The target is the 1,6-anhydro-N-acetylmuramyl-L-alanine amidase AmpD from Gammaproteobacteria.

Target sequence: MEIKNHVIQGIKFIESPNQNERPNHPQISLIVVHSISLPPKKYNNDHIEKFFLNELDHSLDIFYKDIEGLKVSSHILIKRTGEIIQFVPFDKRAWHAGISSYKGVDDCNNYSIGIELEGCDEDVFEDAQYDSLCKITSLILAEYNHICKENIKAHSEVAPGRKTDPGGLFDWDRYLSNV

Starting minibinder: QRLTAEEIFELEKEEAQEDFIRRLMQVFDLAEDSEGLSPKQYEKIKTKARKQWERFLKRLYRRFQALLDDGEQ

Co-folded model of the target and the binder:
């Protein structure tokens, strides 16, 4: 795998409309790690992908009407199988962090790469997900020299009290030791 | 060992509430991450989800009252 024009080659790329320009072309300096499942704790469907593309069938769950019209994306999604999908070029702003701050700088979407792991706070992540996450992170660290291991944070760390993901079952030591 | 209808109701109620709360919290979590969502739109989403929760609980209670009635026969 390699990165060309801010897109990983050799994986699925499905460009999301849920993106914009990064203001003032900042140094990309942060990775934010998330978890997501639609519906919660349900895996191995295409609902997350559809949601990031504004194509989710809102009749599939009683709460999907309540998320209709929301505009959310990430740069990367890693499925339970370890399958990697990119939705947004890394030089573009994905919409993943919400109200957030890192080292006194607000709106982490402006300067971060968002990586979503299919999962939830109550489940451990799969070995294949760690393998893919470590590979992707190593590529990103090599391409974006303003990111180092210190600049890889949980969503919960940049949105404290508001967010909990990727949760207490995510193995940070395993992850950071292998990048 | 056989559970009473009331014990069954409390177990199923607890499980259903946990699942519904998980979905409800996800609606809020995704709304908070959404680009371009106004505070008014966010409050509308919260109000609608709260009303869905109330209707769900009423429906759940009616189902388990029917279970209790059948168990007495």
């Amino acid at each position: 795998m390699e990165i060309k024009n801010h897109v990983i080659q050799g994986i699925k790329f499905i460009e999301s409309p849920n993106q914009n320009e990064r203001p003032n072309h900042p140094q990309i300096s942060l990775i934010v790690v998330h978890s997501i499942s639609l519906p919660p704790k349900k895996y191995n469907n295409d609902h997350i992908e559809k949601f990031f593309l504004n194509e989710l069938d809102h009749s599939l769950d009683i709460f999907y009407k309540d998320i209709e019209g929301l505009k959310v994306s990430s740069h990367i999604l890693i499925k339970r199988t370890g399958e990697i999908i990119q939705f947004v070029p890394f030089d573009k702003r994905a919409w993943h962090a919400g109200i957030s701050s890192y080292k006194g700088v607000d709106d982490c979407n402006n300067y971060s790469i968002g990586i979503e792991l299919e999962g939830c706070d109550e489940d451990v992540f799969e070995d294949a997900q760690y393998d893919s996450l470590c590979k992707i992170t190593s590529l990103i660290l090599a391409e974006y020299n303003h990111i180092c291991k210190e600049n890889i944070k949980a969503h919960s760390e940049v949105a404290p009290g508001r967010k909990t993901d990727p949760g207490g079952l995510f193995d940070w030591d395993r992850y950071l030791s292998n990048v | 060992q056989r559970l009473t209808a009331e014990e069954i109701f409390e177990l199923e109620k607890e499980e259903a509430q946990e699942d519904f709360i998980r979905r409800l919290m996800q609606v809020f979590d995704l709304a908070e991450d959404s680009e371009g969502l106004s505070p008014k739109q966010y409050e509308k989403i919260k109000t609608k989800a709260r009303k869905q929760w109330e209707r769900f609980l009423k429906r759940l209670y009616r189902r388990f009252q029917a279970l209790l009635d059948d168990g007495e026969q």

All structures and outcomes here are computed predictions, judged at the binding interface, rather than measurements.

Suppose only better binders are worth making: does the mutant with p.Phe20Arg, p.Arg22Lys, p.Gln26Lys and p.Ala49Ser qualify? It doesn't. Predicted binding falls far below the reference, meaning the best design so far, here the starting one. In the reference's first helix, Phe20 rests on the target's Phe63, Arg22 pairs with its Glu122, and Gln26 hydrogen-bonds to its Ser37 backbone. The mutant cannot be placed reliably, so its own contacts are unknown.

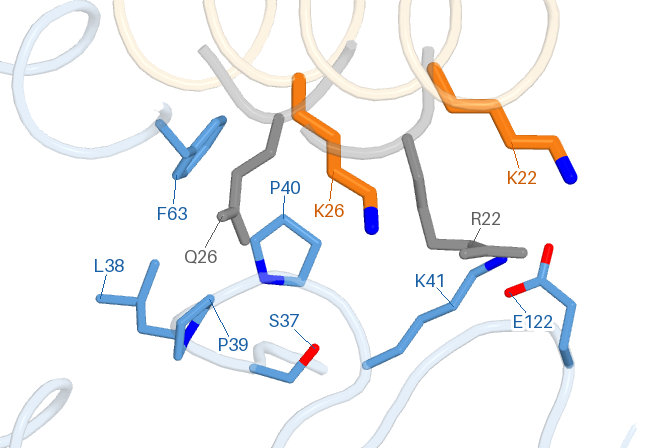
The swaps p.Gln26Lys and p.Arg22Lys near target Ser37, Pro40 and Glu122, with old side chains gray, new ones orange and target residues blue. Each close-up shows one of several predicted models, with close polar atoms joined by dashes; the text goes by what most predictions agree on, which may be fewer bonds.

How would binding shift with p.Arg22Lys, p.Leu30Ser, p.Ala31Leu and p.Glu35Ile? It is predicted to weaken sharply. No dependable pose emerges. Binder Leu30 normally lies against the target's Phe51 and Ile67, a greasy surface that small, polar serine would cover poorly. Isoleucine also cannot make the salt bridge from Glu35, in the loop between the binder's helices, to target Arg93.

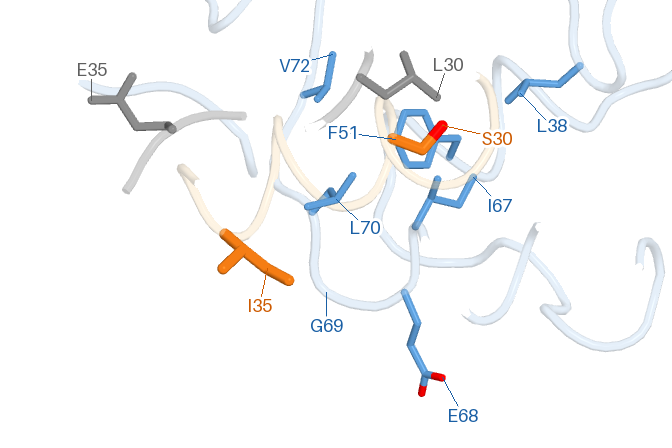
The swaps p.Leu30Ser and p.Glu35Ile, laid onto the earlier design's pose, with target Phe51, Ile67 and Leu70.

Would a mutant with p.Glu18Met, p.Arg23Lys, p.Met25Glu and p.Gln52Lys bind better or worse than the reference? Better, by prediction, and all four swaps carry forward into the new reference. In the second helix, Gln52 offered a hydrogen bond to target Asp66. Lys52 makes a salt bridge there, lies against Phe63 and hydrogen-bonds to the Ile62 backbone. Binder Lys23 keeps arginine's contacts, including the salt bridge to target Asp61, while positions 18 and 25 make no lasting contact. Lys52 is the likeliest contributor, though it is never tested alone.

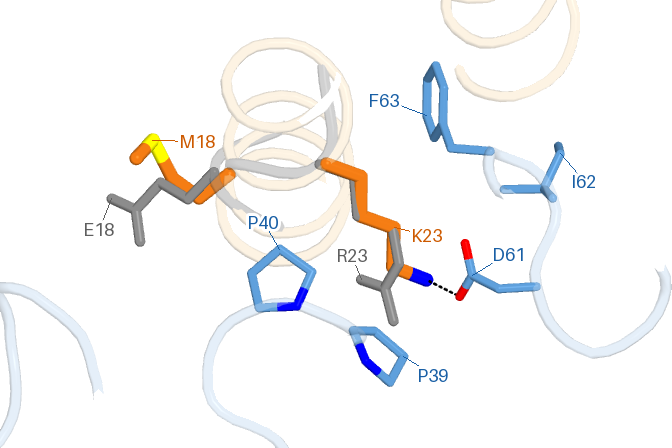
The swaps p.Arg23Lys and p.Glu18Met, with target Pro40, Asp61 and Phe63.

Is the combination of p.Gln26Glu, p.Asp33Glu, p.Glu35Arg and p.Lys52Arg affinity-enhancing, affinity-reducing or neutral? Affinity-reducing, in the model. At the end of the binder's first helix, Glu33 gives up aspartate's salt bridge to target Arg162 and approaches the negative Glu116. Binder Arg35 gains a hydrogen bond to target Asn20 but faces the positive Arg93. Both repulsions probably hurt. Binder Glu26 and Arg52 also lose their hydrogen bonds to the target's backbone.

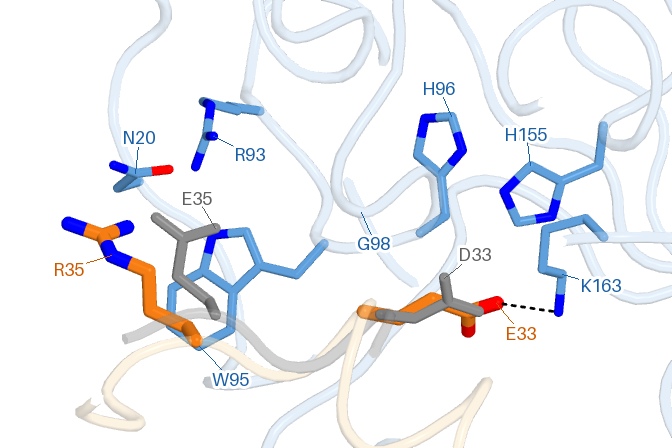
The swaps p.Asp33Glu and p.Glu35Arg, with target Asn20, Arg93, His96 and Lys163.

Does a mutant with p.Asp33Tyr, p.Ser34Trp, p.Ala49Thr and p.Lys52Tyr make the cut as an improvement? It doesn't; predicted binding drops steeply. Its position on the target is uncertain. The binder's small Ser34 sits in the loop against target Leu70 and hydrogen-bonds to the Lys71 backbone, so tryptophan may crowd that spot. The tyrosines also remove the charges that pair with the target's Arg162, Lys163 and Asp66.

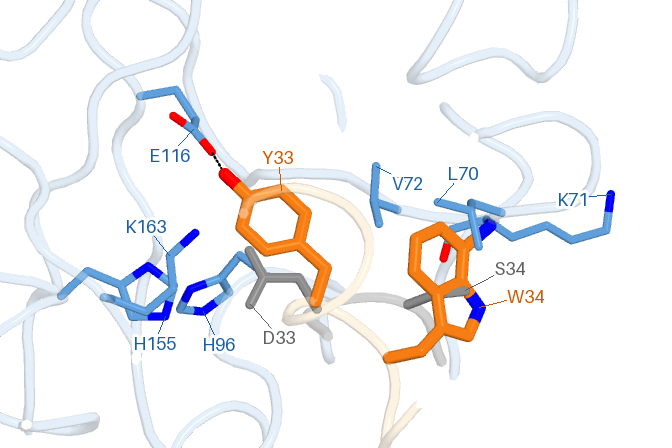
The swaps p.Asp33Tyr and p.Ser34Trp, with target Leu70, Lys71, His96 and Lys163.

What would p.Asp29His, p.Asp33Pro, p.Ser34Ala and p.Leu37Gln do to binding? It would probably become much weaker. The model settles on no convincing complex. Proline lacks a backbone NH and could distort the end of the binder's first helix. In the loop, alanine removes the Ser34 hydroxyl, and glutamine puts a polar group where Leu37 meets the target's hydrophobic Leu70.

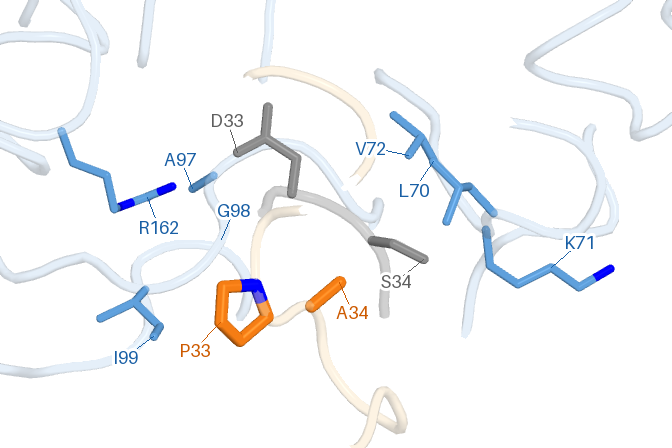
The swaps p.Asp33Pro and p.Ser34Ala, laid onto the earlier design's pose, with target Leu70, Lys71 and Arg162.

Do p.Phe20Tyr, p.Lys23Tyr, p.Glu32Met and p.Glu35Thr leave the binder better or worse than the reference? Far worse, the prediction says. There is no trustworthy pose to inspect, but the chemistry suggests a cause. The binder's Lys23, Glu32 and Glu35 pair with the target's Asp61, Arg162 and Arg93, respectively, and all their replacements are uncharged.

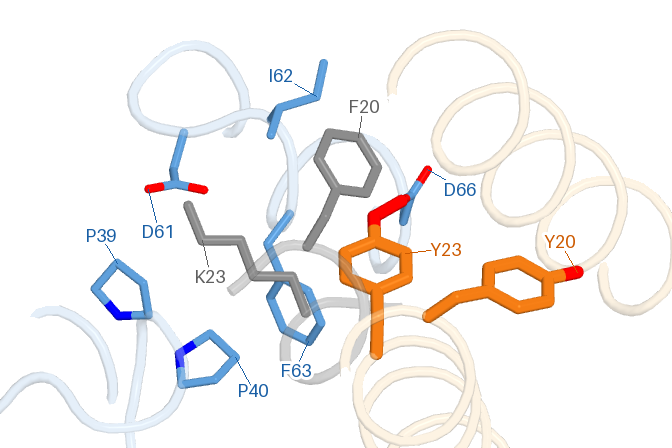
The swaps p.Lys23Tyr and p.Phe20Tyr, with target Asp61, Ile62 and Phe63.

How should a mutant with p.Lys23Glu, p.Leu24Ile, p.Asp29Gly and p.Ala49Trp be classed? As strongly affinity-reducing, by computation. Reversing the charge at binder position 23 removes the salt bridge to target Asp61, and the glutamate only grazes Phe63. Binder Ile24 and Phe20 both leave Phe63, and Gly29 loses the backbone hydrogen bond to target Lys163. Binder Trp49 reaches target Asp66, apparently too little to offset the loosened first helix.

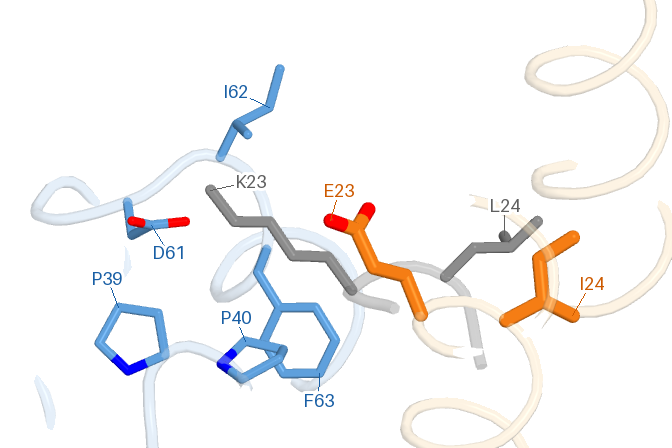
The swaps p.Lys23Glu and p.Leu24Ile, with target Pro40, Asp61 and Phe63.

If stronger binding is the requirement, does the set p.Phe20Val, p.Lys23Leu, p.Leu24Met and p.Glu35Asp pass? No, computed binding goes down a long way. Binder Asp35 keeps glutamate's contacts, so the trouble more likely lies in the first helix. There, Val20 and Met24 no longer hold on to the target, and Leu23 still touches target Pro40 and Phe63 but cannot pair with Asp61.

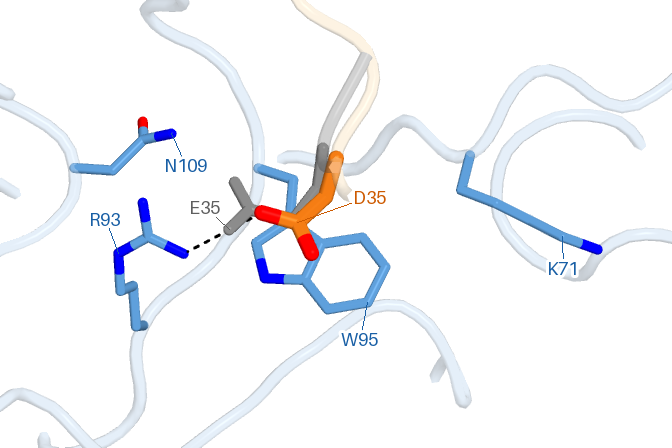
The swap p.Glu35Asp, with target Lys71, Arg93 and Trp95.

Which way would binding move with p.Lys23Asn, p.Ala31Tyr, p.Leu37Met and p.Lys52Gln? It would likely weaken. Binder Asn23 and Gln52 give up the salt bridges to target Asp61 and Asp66, although Gln52 keeps a hydrogen bond to the latter. Binder Tyr31 adds a hydrogen bond to the Asp66 backbone, while Met37 only brushes target Leu70. Neutral polar groups seem a poor substitute for lysines along this acidic stretch.

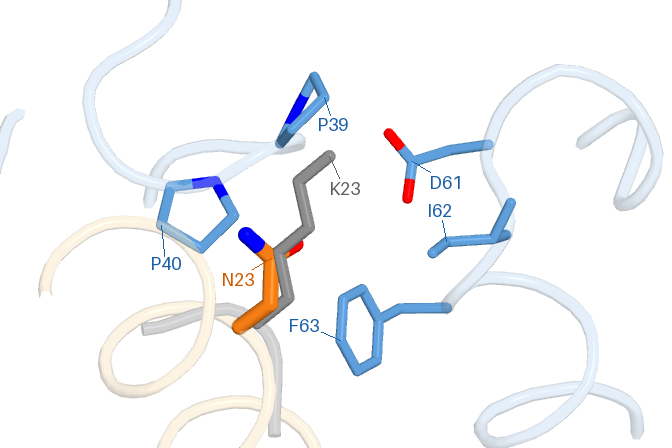
The swap p.Lys23Asn, with target Pro40, Asp61 and Phe63.

Would the binder do better or worse with p.Arg22Pro, p.Ala31Val, p.Ala49Ile and p.Lys52Asn? Worse than the reference, as modelled. Binder Pro22 keeps contact with target Pro40 but loses Lys41 and the salt bridge to Glu122, and it may strain the helix. Binder Asn52 retains only a hydrogen bond to target Asp66. Val31 stays on the target's Leu70 and Ile49 meets its Asp66, which apparently does not make up for the lost charge pairs.

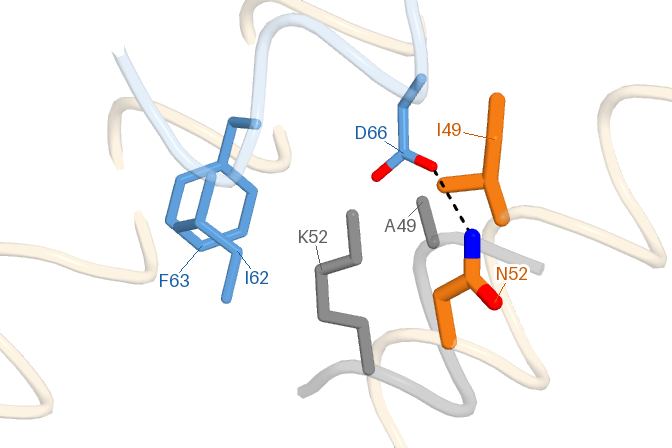
The swaps p.Lys52Asn and p.Ala49Ile, with target Ile62, Phe63 and Asp66.

Are p.Phe20Ile, p.Arg22Asn, p.Gln26Val and p.Asp33His together enhancing, reducing or neutral for affinity? Reducing, according to the prediction. Binder His33 trades aspartate's salt bridges for wider packing against the target's Val72, His96 and Ala97 and a hydrogen bond to His155, so a larger side chain can fit here. Losses earlier in the helix may outweigh that: Ile20 disengages, Asn22 lets go of target Glu122, and Val26 loses the hydrogen bond to target Ser37.

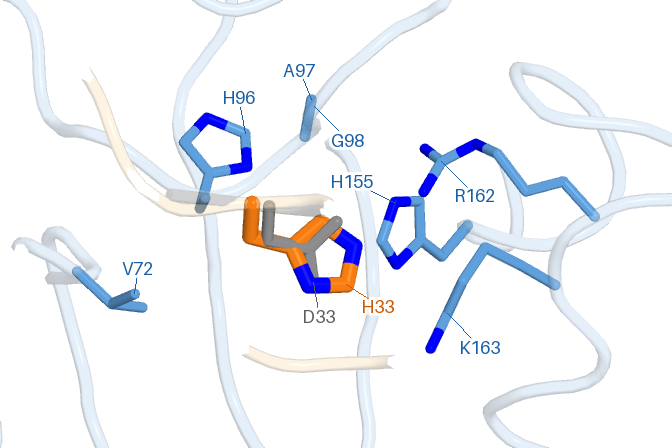
The swap p.Asp33His, with target Val72, His96, Ala97 and His155.

On a budget that covers only improvements, does a mutant with p.Gln26Phe, p.Val27Arg, p.Leu30Ile and p.Asp33Glu earn a place? It doesn't; binding is expected to fall heavily. The model cannot dock it with any certainty. Binder Val27 nestles against the target's Phe63, Asp66 and Ile67, where a long, charged arginine may not fit despite the nearby acid. Phenylalanine also lacks the hydrogen-bonding amide of binder Gln26.

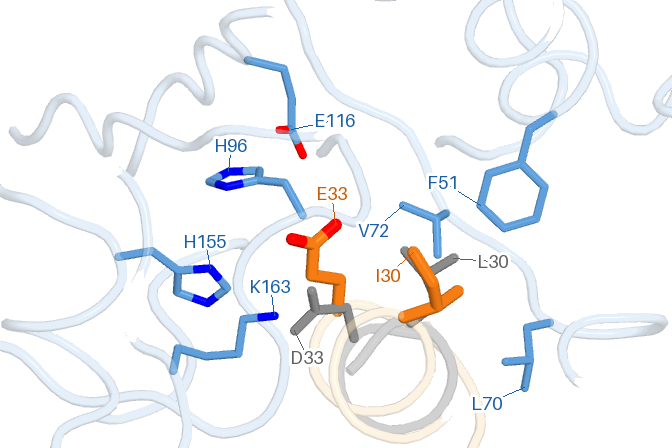
The swaps p.Asp33Glu and p.Leu30Ile, with target Phe51, His96, Glu116 and Lys163.

How would binding respond to p.Phe20Met, p.Arg22Trp, p.Glu35Met and p.Lys52Tyr? It would probably weaken a great deal. The binder's Trp22, Met35 and Tyr52 all still touch the target, but the salt bridges to its Glu122, Arg93 and Asp66 are gone. Binder Met20 also drifts away from target Ile62 and Phe63. Packing alone seems unable to replace charge pairing at these sites.

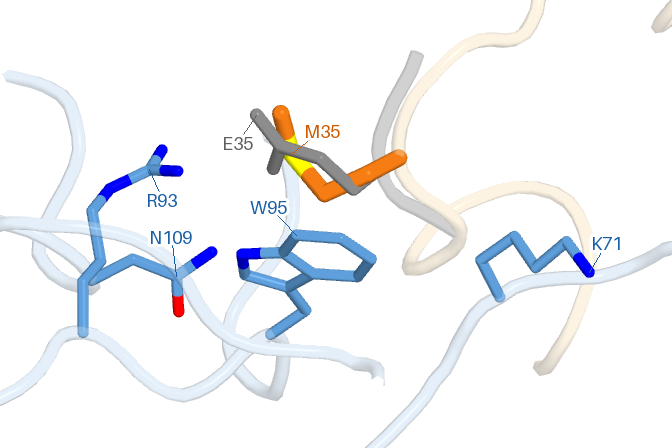
The swap p.Glu35Met, with target Lys71, Arg93 and Trp95.

Is a mutant with p.Leu30Ile, p.Asp33Glu, p.Leu37Phe and p.Ala49Lys a better or worse binder than the reference? Much worse, in the prediction. Some contacts look favorable: binder Ile30 extends its packing to target Ile36 and Phe63, Phe37 stays on Leu70, and Lys49 pairs with Asp66. But binder Glu33 brings its negative charge close to the target's Glu116 and Asp165. That repulsion is a plausible cause, along with binder Phe20 losing its grip.

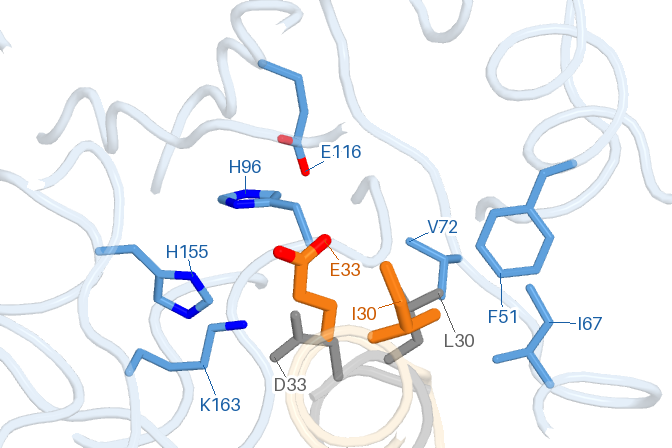
The swaps p.Asp33Glu and p.Leu30Ile, with target Phe51, Ile67, Glu116 and His155.

Which affinity class fits a mutant with p.Gln26Arg, p.Val27Ile, p.Leu30Gly and p.Lys52Tyr? Affinity-reducing, by a wide predicted margin. No binding mode is well supported. Glycine strips away the binder side chain that covers target Phe51 and Ile67, and it tends to destabilize helices. Tyrosine again removes the charge that pairs with target Asp66.

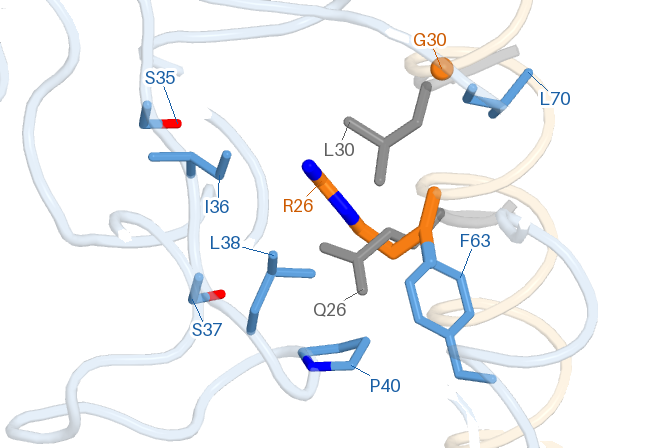
The swaps p.Gln26Arg and p.Leu30Gly, with target Ser37, Leu38, Pro40 and Phe63.

Does a mutant with p.Glu6Ala, p.Glu32Asp, p.Asp33Arg and p.Trp53Phe qualify as an improvement? It does; predicted binding goes up, and it becomes the reference with all four swaps. Binder Asp33 paired with the target's Arg162 and Lys163. Arg33 instead forms salt bridges with Glu116 and Asp165, hydrogen-bonds to His34 and the Ser35 backbone, and lies against Val72, His96 and His155. The acids that appear to repel glutamate suit arginine.

Arg33 does sit near the target's positive Lys163, but binder Asp29 and Asp32 now pair with that lysine, and Asp32 keeps the link to Arg162. Binder Ala6 stays off the interface, Phe53 only skims target Phe63, and Phe56 gains contact with Ile62. Binder Phe20 and Leu24 leave Phe63, so those contacts seem dispensable. Arg33 is the most persuasive explanation for the gain, although no mutant isolates it.

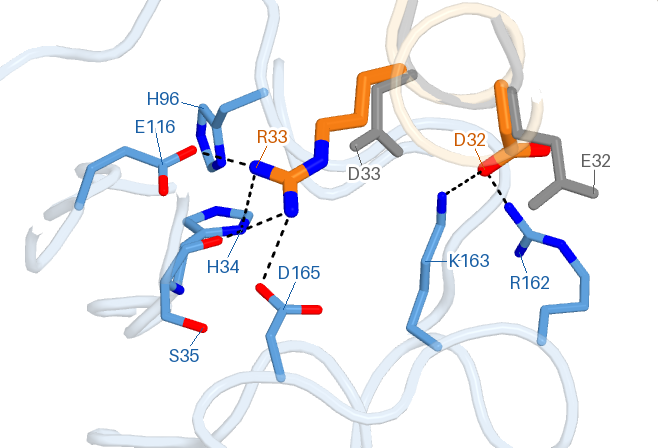
The swaps p.Asp33Arg and p.Glu32Asp, with target His34, Glu116, Arg162, Lys163 and Asp165.

How would binding change if the binder took on p.Asp29Phe, p.Asp32Pro, p.Ser34Phe and p.Glu35Val? It is expected to weaken drastically. The complex is too uncertain to read. The swaps remove the binder's acids facing target Lys163, Arg162 and Arg93, which could leave Arg33 beside uncompensated positive charge. Proline in the helix and a bulky ring at position 34 may add strain.

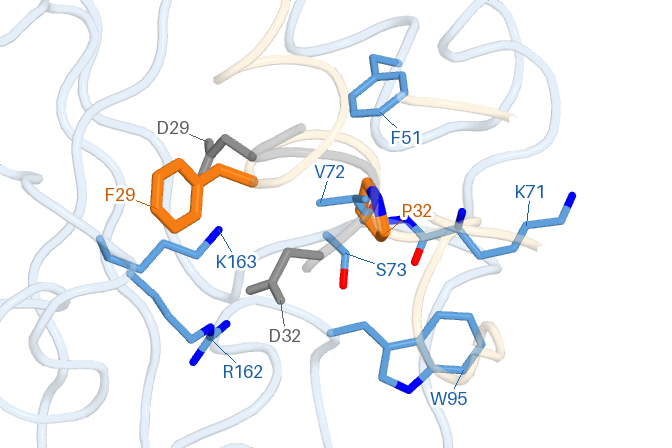
The swaps p.Asp29Phe and p.Asp32Pro, laid onto the earlier design's pose, with target Trp95, Arg162 and Lys163.

The best design overall carries p.Glu6Ala, p.Glu18Met, p.Arg23Lys, p.Met25Glu, p.Glu32Asp, p.Asp33Arg, p.Gln52Lys and p.Trp53Phe. It is predicted to bind far better than the starting design, with a confidently modelled interface.

Final sequence: QRLTAAEIFELEKEEAQMDFIRKLEQVFDLADRSEGLSPKQYEKIKTKARKKFERFLKRLYRRFQALLDDGEQ

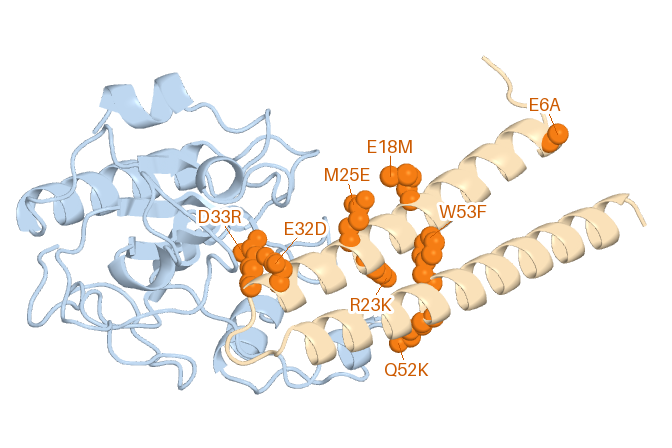
The whole final complex, with the target pale blue, the binder pale orange and side chains that differ from the start as orange spheres.

So what does AmpD want from a binder? The predictions favor a hydrophobic center surrounded by matched charges. At the center, binder Val27 and Leu30 cover the target's Phe51, Phe63 and Ile67, while Ala31 and Leu37 meet Leu70, and Phe20 and Phe56 meet Ile62. Binder Gln26 and a small, polar Ser34 hydrogen-bond to the target's backbone.

Around that center, the models favor positive binder side chains facing the target's acids: Arg22 for Glu122, Lys23 for Asp61, Lys52 for Asp66, and a long Arg33 reaching Glu116 and Asp165. Acids are favored at binder positions 29, 32 and 35, facing the target's Lys163, Arg162 and Arg93.

The predictions disfavor neutralizing or reversing those charges, placing glutamate at binder position 33, shrinking Leu30, crowding Ser34 or putting proline in the first helix. Because every mutant combines several swaps, each of these preferences remains an inference.